Scientist: The target is a DUSAM domain-containing protein from Myxococcaceae, possibly just one domain of it: MPDQRDWDAVSDLDRDLRNGTALEITEELRDLLRRTAVDVAIPAAEAERALQREADAATLTTEVARRIREGSRRLSRALTESTRRQEAGDMNGARQALRDAQAVEVVPLYVDIAQIQLESLDGD

The starting binder is a nanobody: QVQLVESGGGLVQAEGSLRLSCLVSGDVFSIRLMGWYRQAPGKQREFVARIFGDDFIDYADSVRGRFTISKDNSKKTLYLQMGSLQPEDTAVYYCRLLSGGDYWGQGTQVTVSS

With both chains numbered sequentially, without antibody numbering, where does it sit?

Colleague: On a mostly helical face. CDR1 meets the target's N-terminus, CDR2 lies along the helix carrying Ser72 to Thr83, and CDR3 reaches Ile113, Ile116 and Gln117. Each sequence change is judged from a predicted complex, so structures and outcomes alike are computed, not measured.

Scientist: What does the first trial, Leu33Met + Phe52Ser + Arg96Thr + Leu98Ile, do?

Colleague: It ranks far lower than the start, with no reliable pose. Originally, Leu33 in CDR1, Phe52 in CDR2 and Leu98 in CDR3 cover hydrophobic target residues including Leu75, Leu79, Tyr110 and Ile113, while Arg96 in CDR3 hydrogen-bonds to the target's Gln117. Serine and threonine offer much less reach, but no single substitution can be blamed.

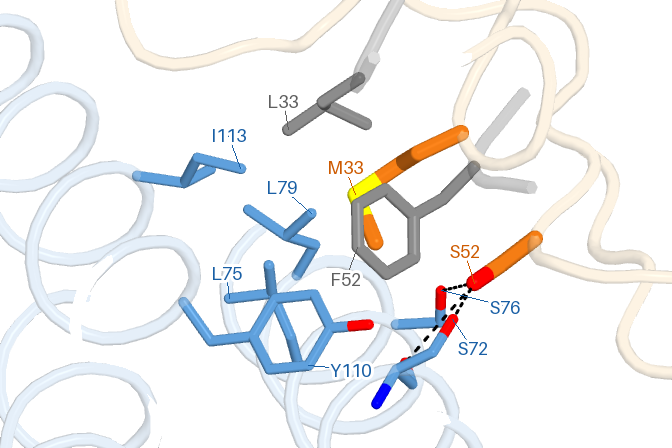
Phe52Ser + Leu33Met near the target's Leu75, Leu79 and Tyr110, with old side chains gray, new ones orange and target residues blue. In every panel, a dashed line is a polar contact in that particular model; some don't hold up in repeat predictions, and the text doesn't count them.

Scientist: And Asp102Ser, in CDR3?

Colleague: That underperforms in silico. Aspartate rests against the target's Ile116, which serine only grazes. The binder's Arg32 gains packing on the target's Gln4, apparently too little to compensate.

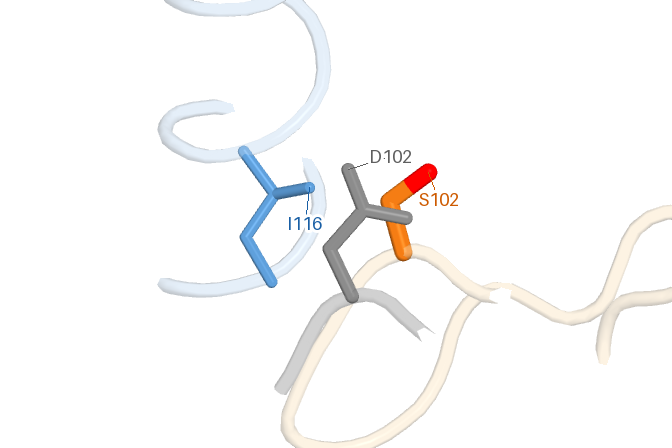
Asp102Ser beside the target's Ile116.

Scientist: How about Ile31Val + Arg32Thr + Arg50Gly + Phe56Tyr?

Colleague: It is predicted to bind much more weakly, and its placement is uncertain. Ile31 has no consistent contact to lose, but its CDR1 neighbor Arg32 hydrogen-bonds to the target's Gln4. In CDR2, Arg50 reaches the target's Leu79 and Thr83, and Phe56 lies on Ser72, Arg73 and Ser76. Removing both arginines may be the cost.

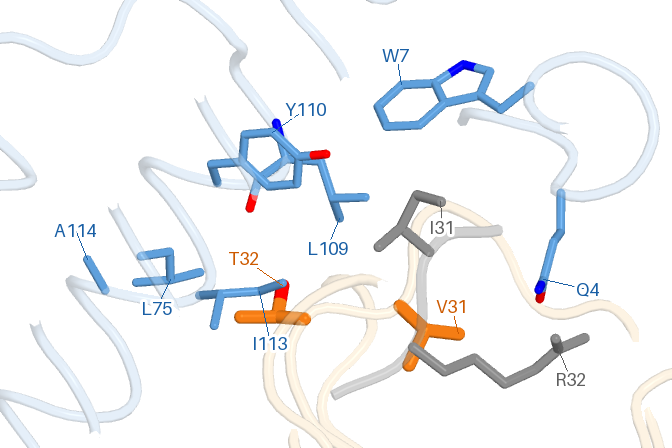
Arg32Thr + Ile31Val overlaid on the earlier pose, near the target's Gln4, Trp7 and Tyr110.

Scientist: What about Ile31Thr + Phe52Leu + Phe56Ile + Leu98Gly?

Colleague: It ranks far lower, without a dependable pose. Both CDR2 rings leave the target helix around Ser72, and glycine removes the side chain covering the target's Ile113 and Ile116. The combined loss of nonpolar surface is a plausible cause.

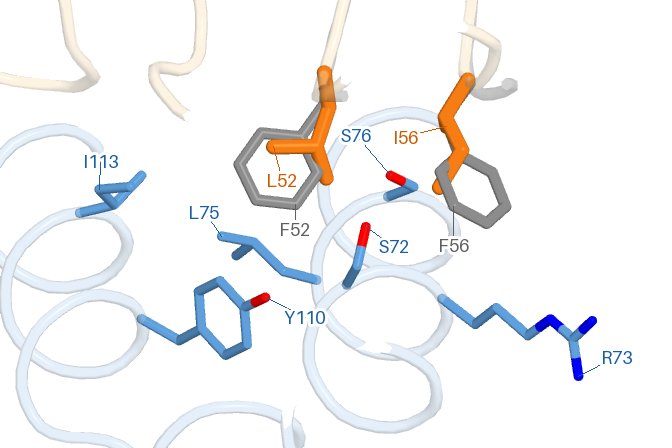
Phe52Leu + Phe56Ile overlaid on the earlier pose, by the target's Ser72, Leu75 and Ser76.

Scientist: And Ser30Arg + Phe52Leu + Leu98Phe + Ser99Lys?

Colleague: This underperforms badly in silico and finds no convincing placement. Ser30 in CDR1 and Ser99 in CDR3 both skim the target's Leu109, so long charged replacements might crowd that area. Both packing positions, 52 and 98, also change shape, leaving the cause open.

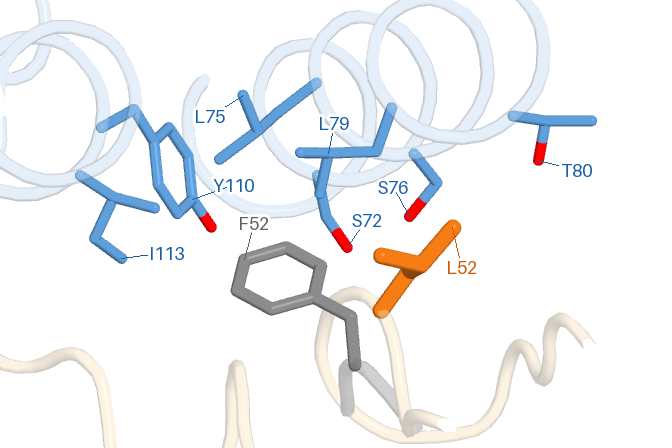
Phe52Leu overlaid on the earlier pose, near the target's Leu75, Leu79 and Tyr110.

Scientist: What happens with Phe52Ile + Arg96Gly?

Colleague: Predicted binding is far weaker, and the pose is unresolved. A branched side chain replaces the flat ring against the target's Leu75 and Tyr110, and glycine cannot supply arginine's hydrogen bond to Gln117. Either could matter.

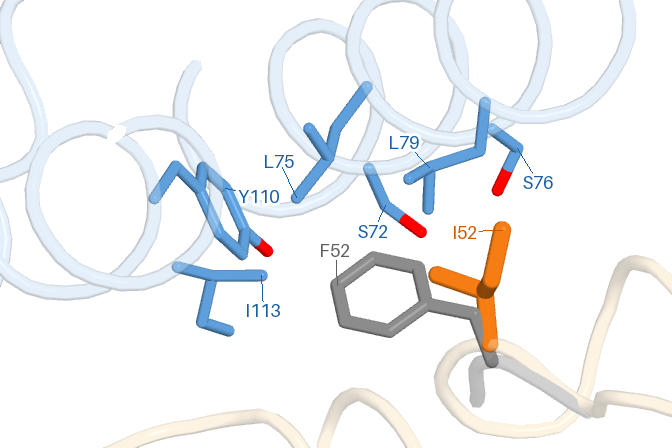
Phe52Ile overlaid on the earlier pose, by the target's Ser72, Leu75 and Tyr110.

Scientist: And Ile31Leu on its own?

Colleague: It ranks about level with the start. Isoleucine makes no lasting contact and leucine merely brushes the target's Gln4, so the swap adds little to the interface.

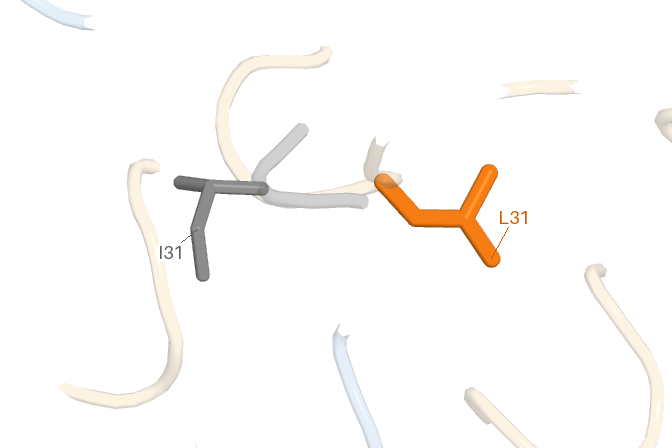
Ile31Leu with the old binder overlaid on the new pose, and no target residue close enough to draw.

Scientist: What of Phe52His + Arg96His?

Colleague: The pair ranks far lower, with no trustworthy pose. Histidine is more polar than the phenylalanine against the target's Leu75, and shorter than the arginine reaching Gln117. The two effects cannot be separated.

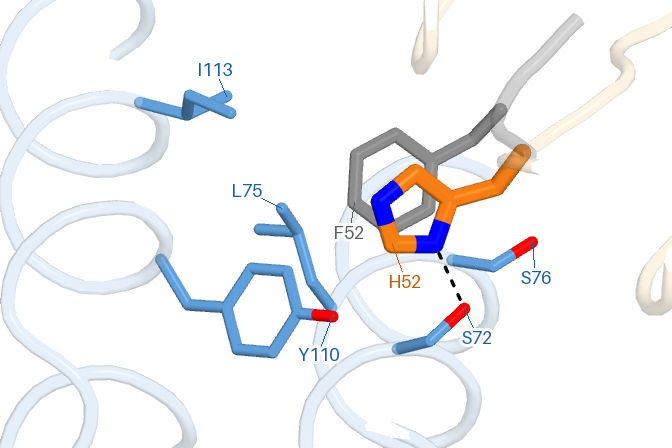
Phe52His near the target's Ser72, Leu75 and Tyr110.

Scientist: How does Ile31Val + Arg50Lys + Leu98His + Gly100Pro fare?

Colleague: It ties roughly with the start in silico, in a shifted pose. Val31 gains the target's Trp7 and Tyr110, and Pro100 in CDR3 gains Met1 and Leu109. But His98 hardly reaches Ile116, Lys50 bonds to Gln117 instead of Thr83, and packing on the target's Leu79, Thr80 and Thr83 disappears. Gains and losses seem to cancel.

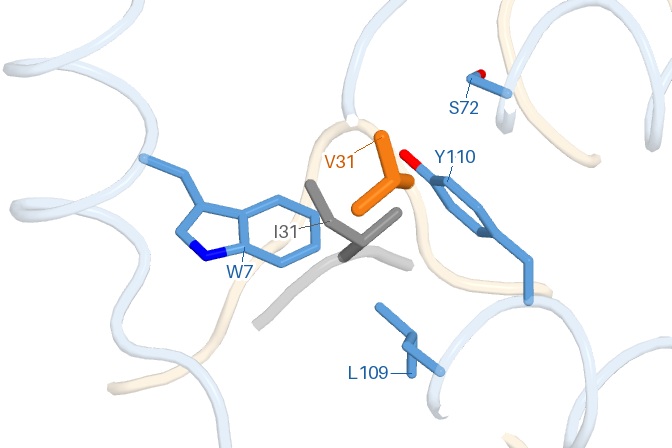
Ile31Val beside the target's Trp7, Leu109 and Tyr110.

Scientist: And Ile31Pro?

Colleague: It is predicted to bind far more tightly and becomes the current lead. Where isoleucine has no stable partner, proline nestles against the target's Pro2, Gln4, Trp7 and Leu109. The binder's Phe29 also picks up the target's Arg5. Proline's compact ring probably fits this nook, and its restricted backbone may steady CDR1.

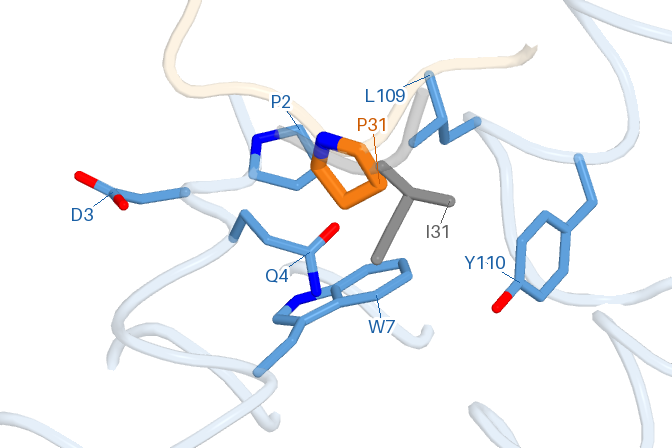
Ile31Pro among the target's Pro2, Gln4, Trp7 and Leu109.

Scientist: On that background, what does Arg96Tyr do?

Colleague: It ranks far below the current lead and has no settled pose. Arginine here hydrogen-bonds to the target's Gln117 and Ser120. A rigid ring with one hydroxyl presumably cannot replace a flexible chain with several donors. This time, position 96 is the only change.

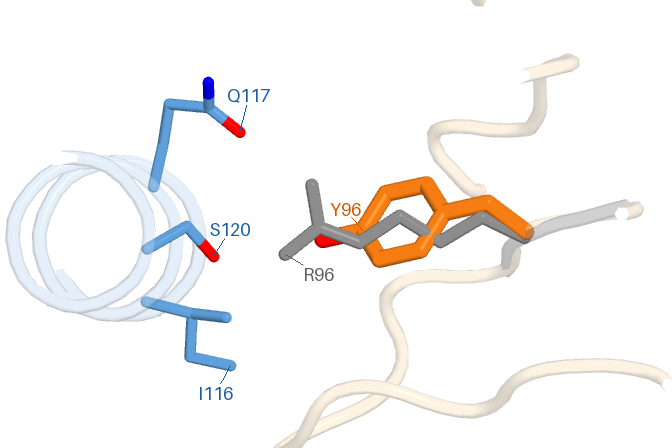
Arg96Tyr overlaid on the earlier pose, near the target's Ile116, Gln117 and Ser120.

Scientist: And Leu98Trp?

Colleague: It underperforms by a wide margin in silico. Tryptophan covers the target's Ile113 and Ile116, where leucine in the current lead covers only Ile116. Yet the binder's Pro31 loses the target's Pro2 and Trp7, and Phe29 loses its backbone hydrogen bond to Gln4. Despite new contacts from the binder's Ser30 and Arg32, the bulky ring seems to unseat CDR1.

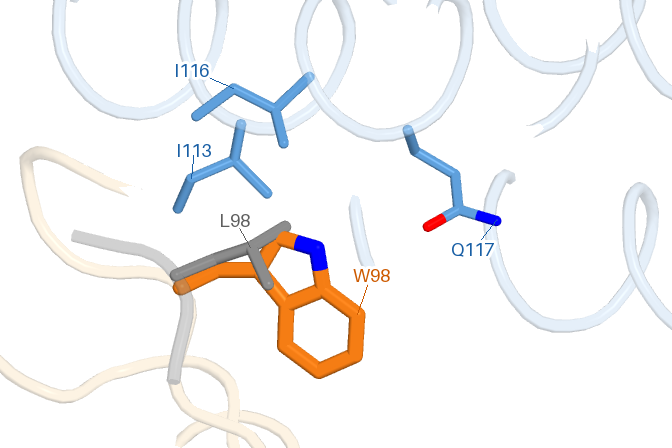
Leu98Trp against the target's Ile113, Ile116 and Gln117.

Scientist: What about Phe52Met + Gly53Ser + Leu98Met + Gly100Arg?

Colleague: That ranks higher, and all four carry forward into the current lead. Met98 spans the target's Ile113 and Ile116, Arg100 lies against Met1, and Ser53 in CDR2 grazes Ser72. Met52 keeps only Tyr110 of phenylalanine's partners, but the binder's Phe56 gains Ser72 and Leu75. The binder's Pro31 adds the target's Asp3, while Leu33 loses Leu79. Flexible methionines may help the surfaces settle together, though the credit belongs to the set.

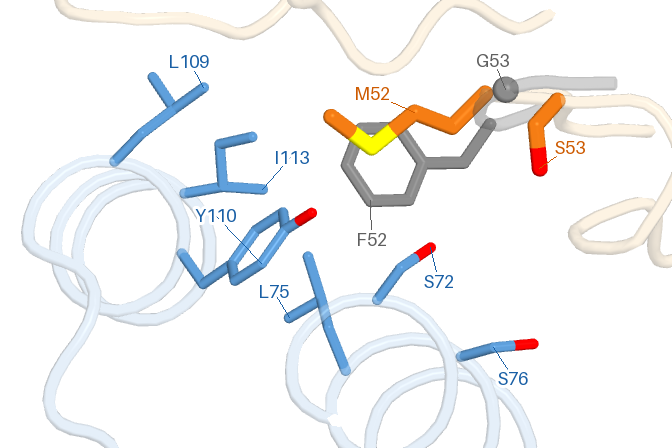
Phe52Met + Gly53Ser near the target's Ser72, Leu75 and Tyr110.

Scientist: And Leu33Ile + Arg50Ser + Arg96Gln + Met98Glu?

Colleague: Much weaker binding is predicted, with no credible pose. The arginines that hydrogen-bond to the target's Thr83, Gln117 and Ser120 both shorten, and both side chains on its Ile113 change. Glutamate would put a charge against two isoleucines, one of several likely penalties.

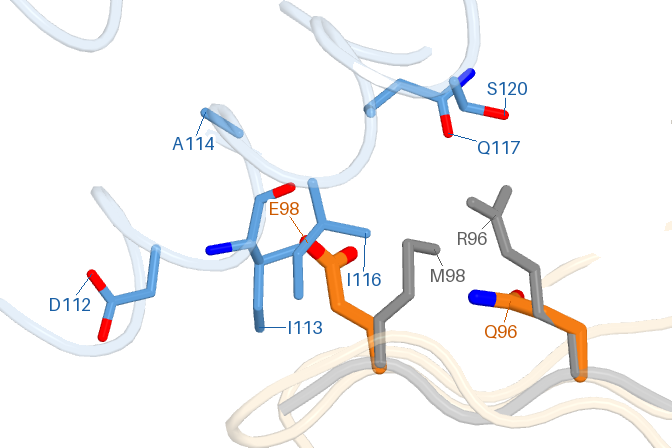
Met98Glu + Arg96Gln overlaid on the earlier pose, by the target's Ile113, Ile116 and Gln117.

Scientist: How does Phe29Ser + Phe56Tyr compare?

Colleague: It outperforms the current lead in silico and replaces it. Ser29 in CDR1 gives up packing on the target's Arg5 but keeps the backbone bond to Gln4, which needs no ring. Tyr56 trades Ser72, Leu75 and Leu79 for Arg73, stays on Ser76, and hydrogen-bonds to Arg77, which suits its added hydroxyl.

The pose shifts too. The binder's Arg50 swaps its bond to the target's Thr83 for the Ser76 backbone, Met52 leaves Tyr110, and framework Glu46 comes near the target's like-charged Glu87. Tyrosine's new bond may help, but neither substitution is tested alone.

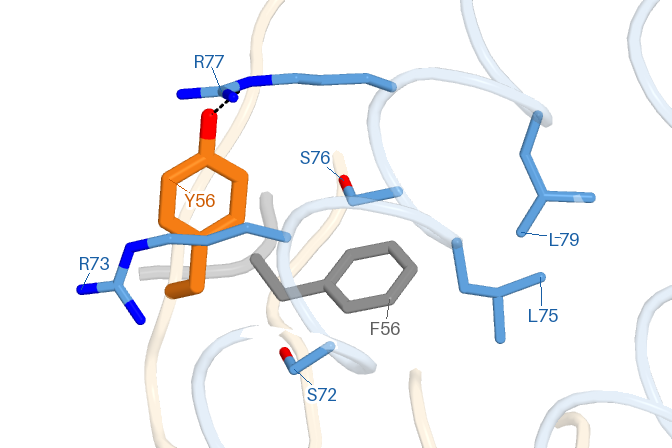
Phe56Tyr beside the target's Arg73, Ser76 and Arg77.

Scientist: And Arg32Ile + Met98Leu?

Colleague: The ranking is essentially unchanged, so the current lead stays. Either residue at 32 only skims the target's Gln4, and leucine covers Ile113 and Ile116 as methionine does. The binder's Ser30 loses a hydrogen bond to the target's Pro2 backbone, at no evident net cost.

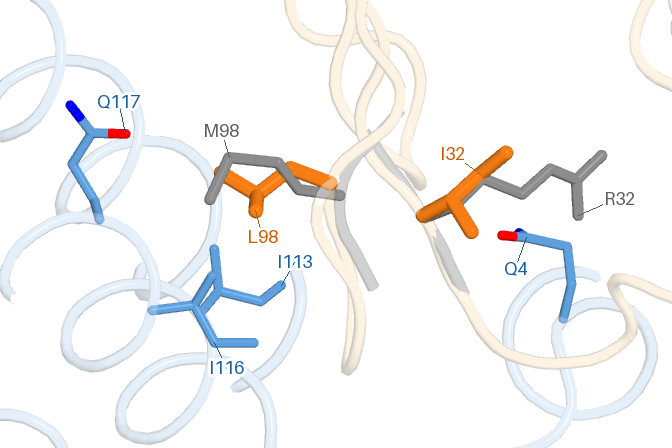
Met98Leu + Arg32Ile near the target's Gln4, Ile113 and Ile116.

Scientist: What comes of Arg50Phe + Asp58His, both in CDR2?

Colleague: It ranks lower and adopts a different pose. Arg50 hydrogen-bonds to the target's Ser76 and Thr80, and Asp58 to Thr80. In the variant, Phe50 lies on Leu75, Leu79 and Ile113, while His58 bonds to Ser72 and Ser76. The original polar pair may be what holds CDR2 in register along the helix.

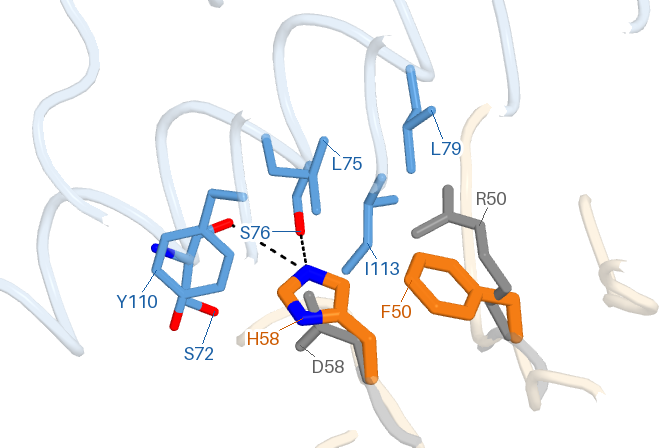
Arg50Phe + Asp58His with the old binder overlaid on the new pose, near the target's Ser72, Leu75 and Leu79.

Scientist: And Tyr56Arg + Asp58Leu?

Colleague: It is predicted to bind far more weakly, also in a different pose. Arg56 leaves the target's Arg73 and Arg77, possibly repelled, for Met1, Leu109 and a salt bridge with Asp112. Leu58 cannot keep aspartate's hydrogen bond to the target's Thr80 and lands on Leu75, Tyr110 and Ile113. Favorable-looking contacts need not make up for a lost arrangement.

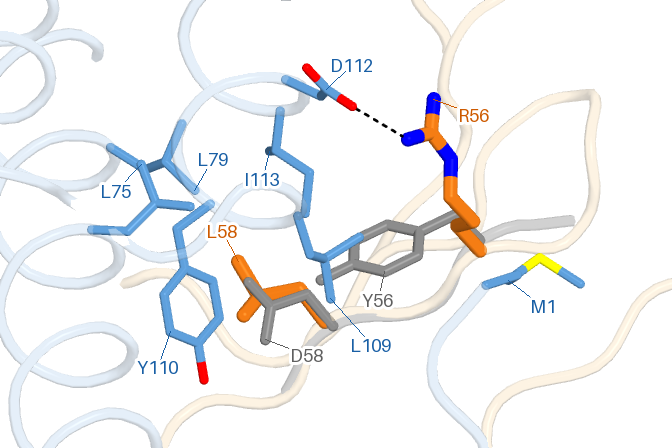
Tyr56Arg + Asp58Leu with the old binder overlaid on the new pose, near the target's Leu75, Tyr110 and Asp112.

Scientist: Which design is best overall?

Colleague: The one carrying Phe29Ser + Ile31Pro + Phe52Met + Gly53Ser + Phe56Tyr + Leu98Met + Gly100Arg, which ranks far above the start and has a confidently predicted interface: QVQLVESGGGLVQAEGSLRLSCLVSGDVSSPRLMGWYRQAPGKQREFVARIMSDDYIDYADSVRGRFTISKDNSKKTLYLQMGSLQPEDTAVYYCRLMSRGDYWGQGTQVTVSS

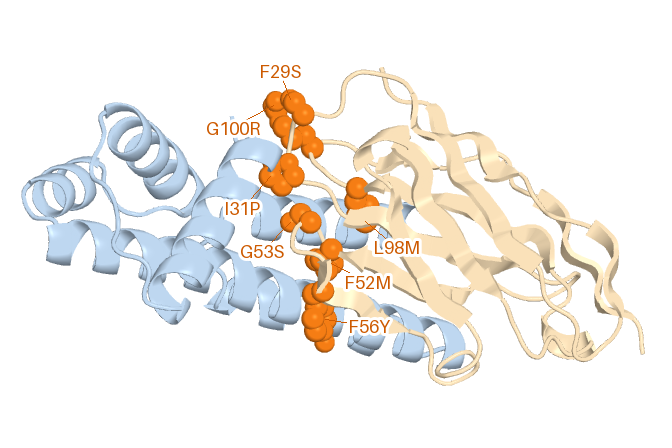
The final complex, with the target pale blue, the binder pale orange and side chains that differ from the start as orange spheres.

Scientist: So what does this target want from a binder?

Colleague: The predictions favor three areas of contact. At the target's N-terminus, they favor proline at binder position 31 against Pro2, Gln4, Trp7 and Leu109, the clearest single gain, with backbone hydrogen bonds alongside.

Along the target's Ser72 to Thr80 helix, they favor mixed chemistry in CDR2: nonpolar packing from Met52, Asp54 forming a salt bridge with Arg73, Tyr56 bonding to Arg77, and Arg50 and Asp58 bonding to its hydroxyl side chains. Most of that evidence comes from combined substitutions.

Around the target's Ile113 to Gln117, they favor Leu33 and a medium-sized hydrophobic residue at 98, methionine or leucine, with Arg96 reaching Gln117 and Asp102 against Ile116.

They disfavor replacing Arg96, shrinking Asp102 to serine, putting tryptophan at 98, and changing CDR2's hydrogen-bonding residues in ways that move the whole binder. An added contact seems to pay only when the rest of the interface stays well seated.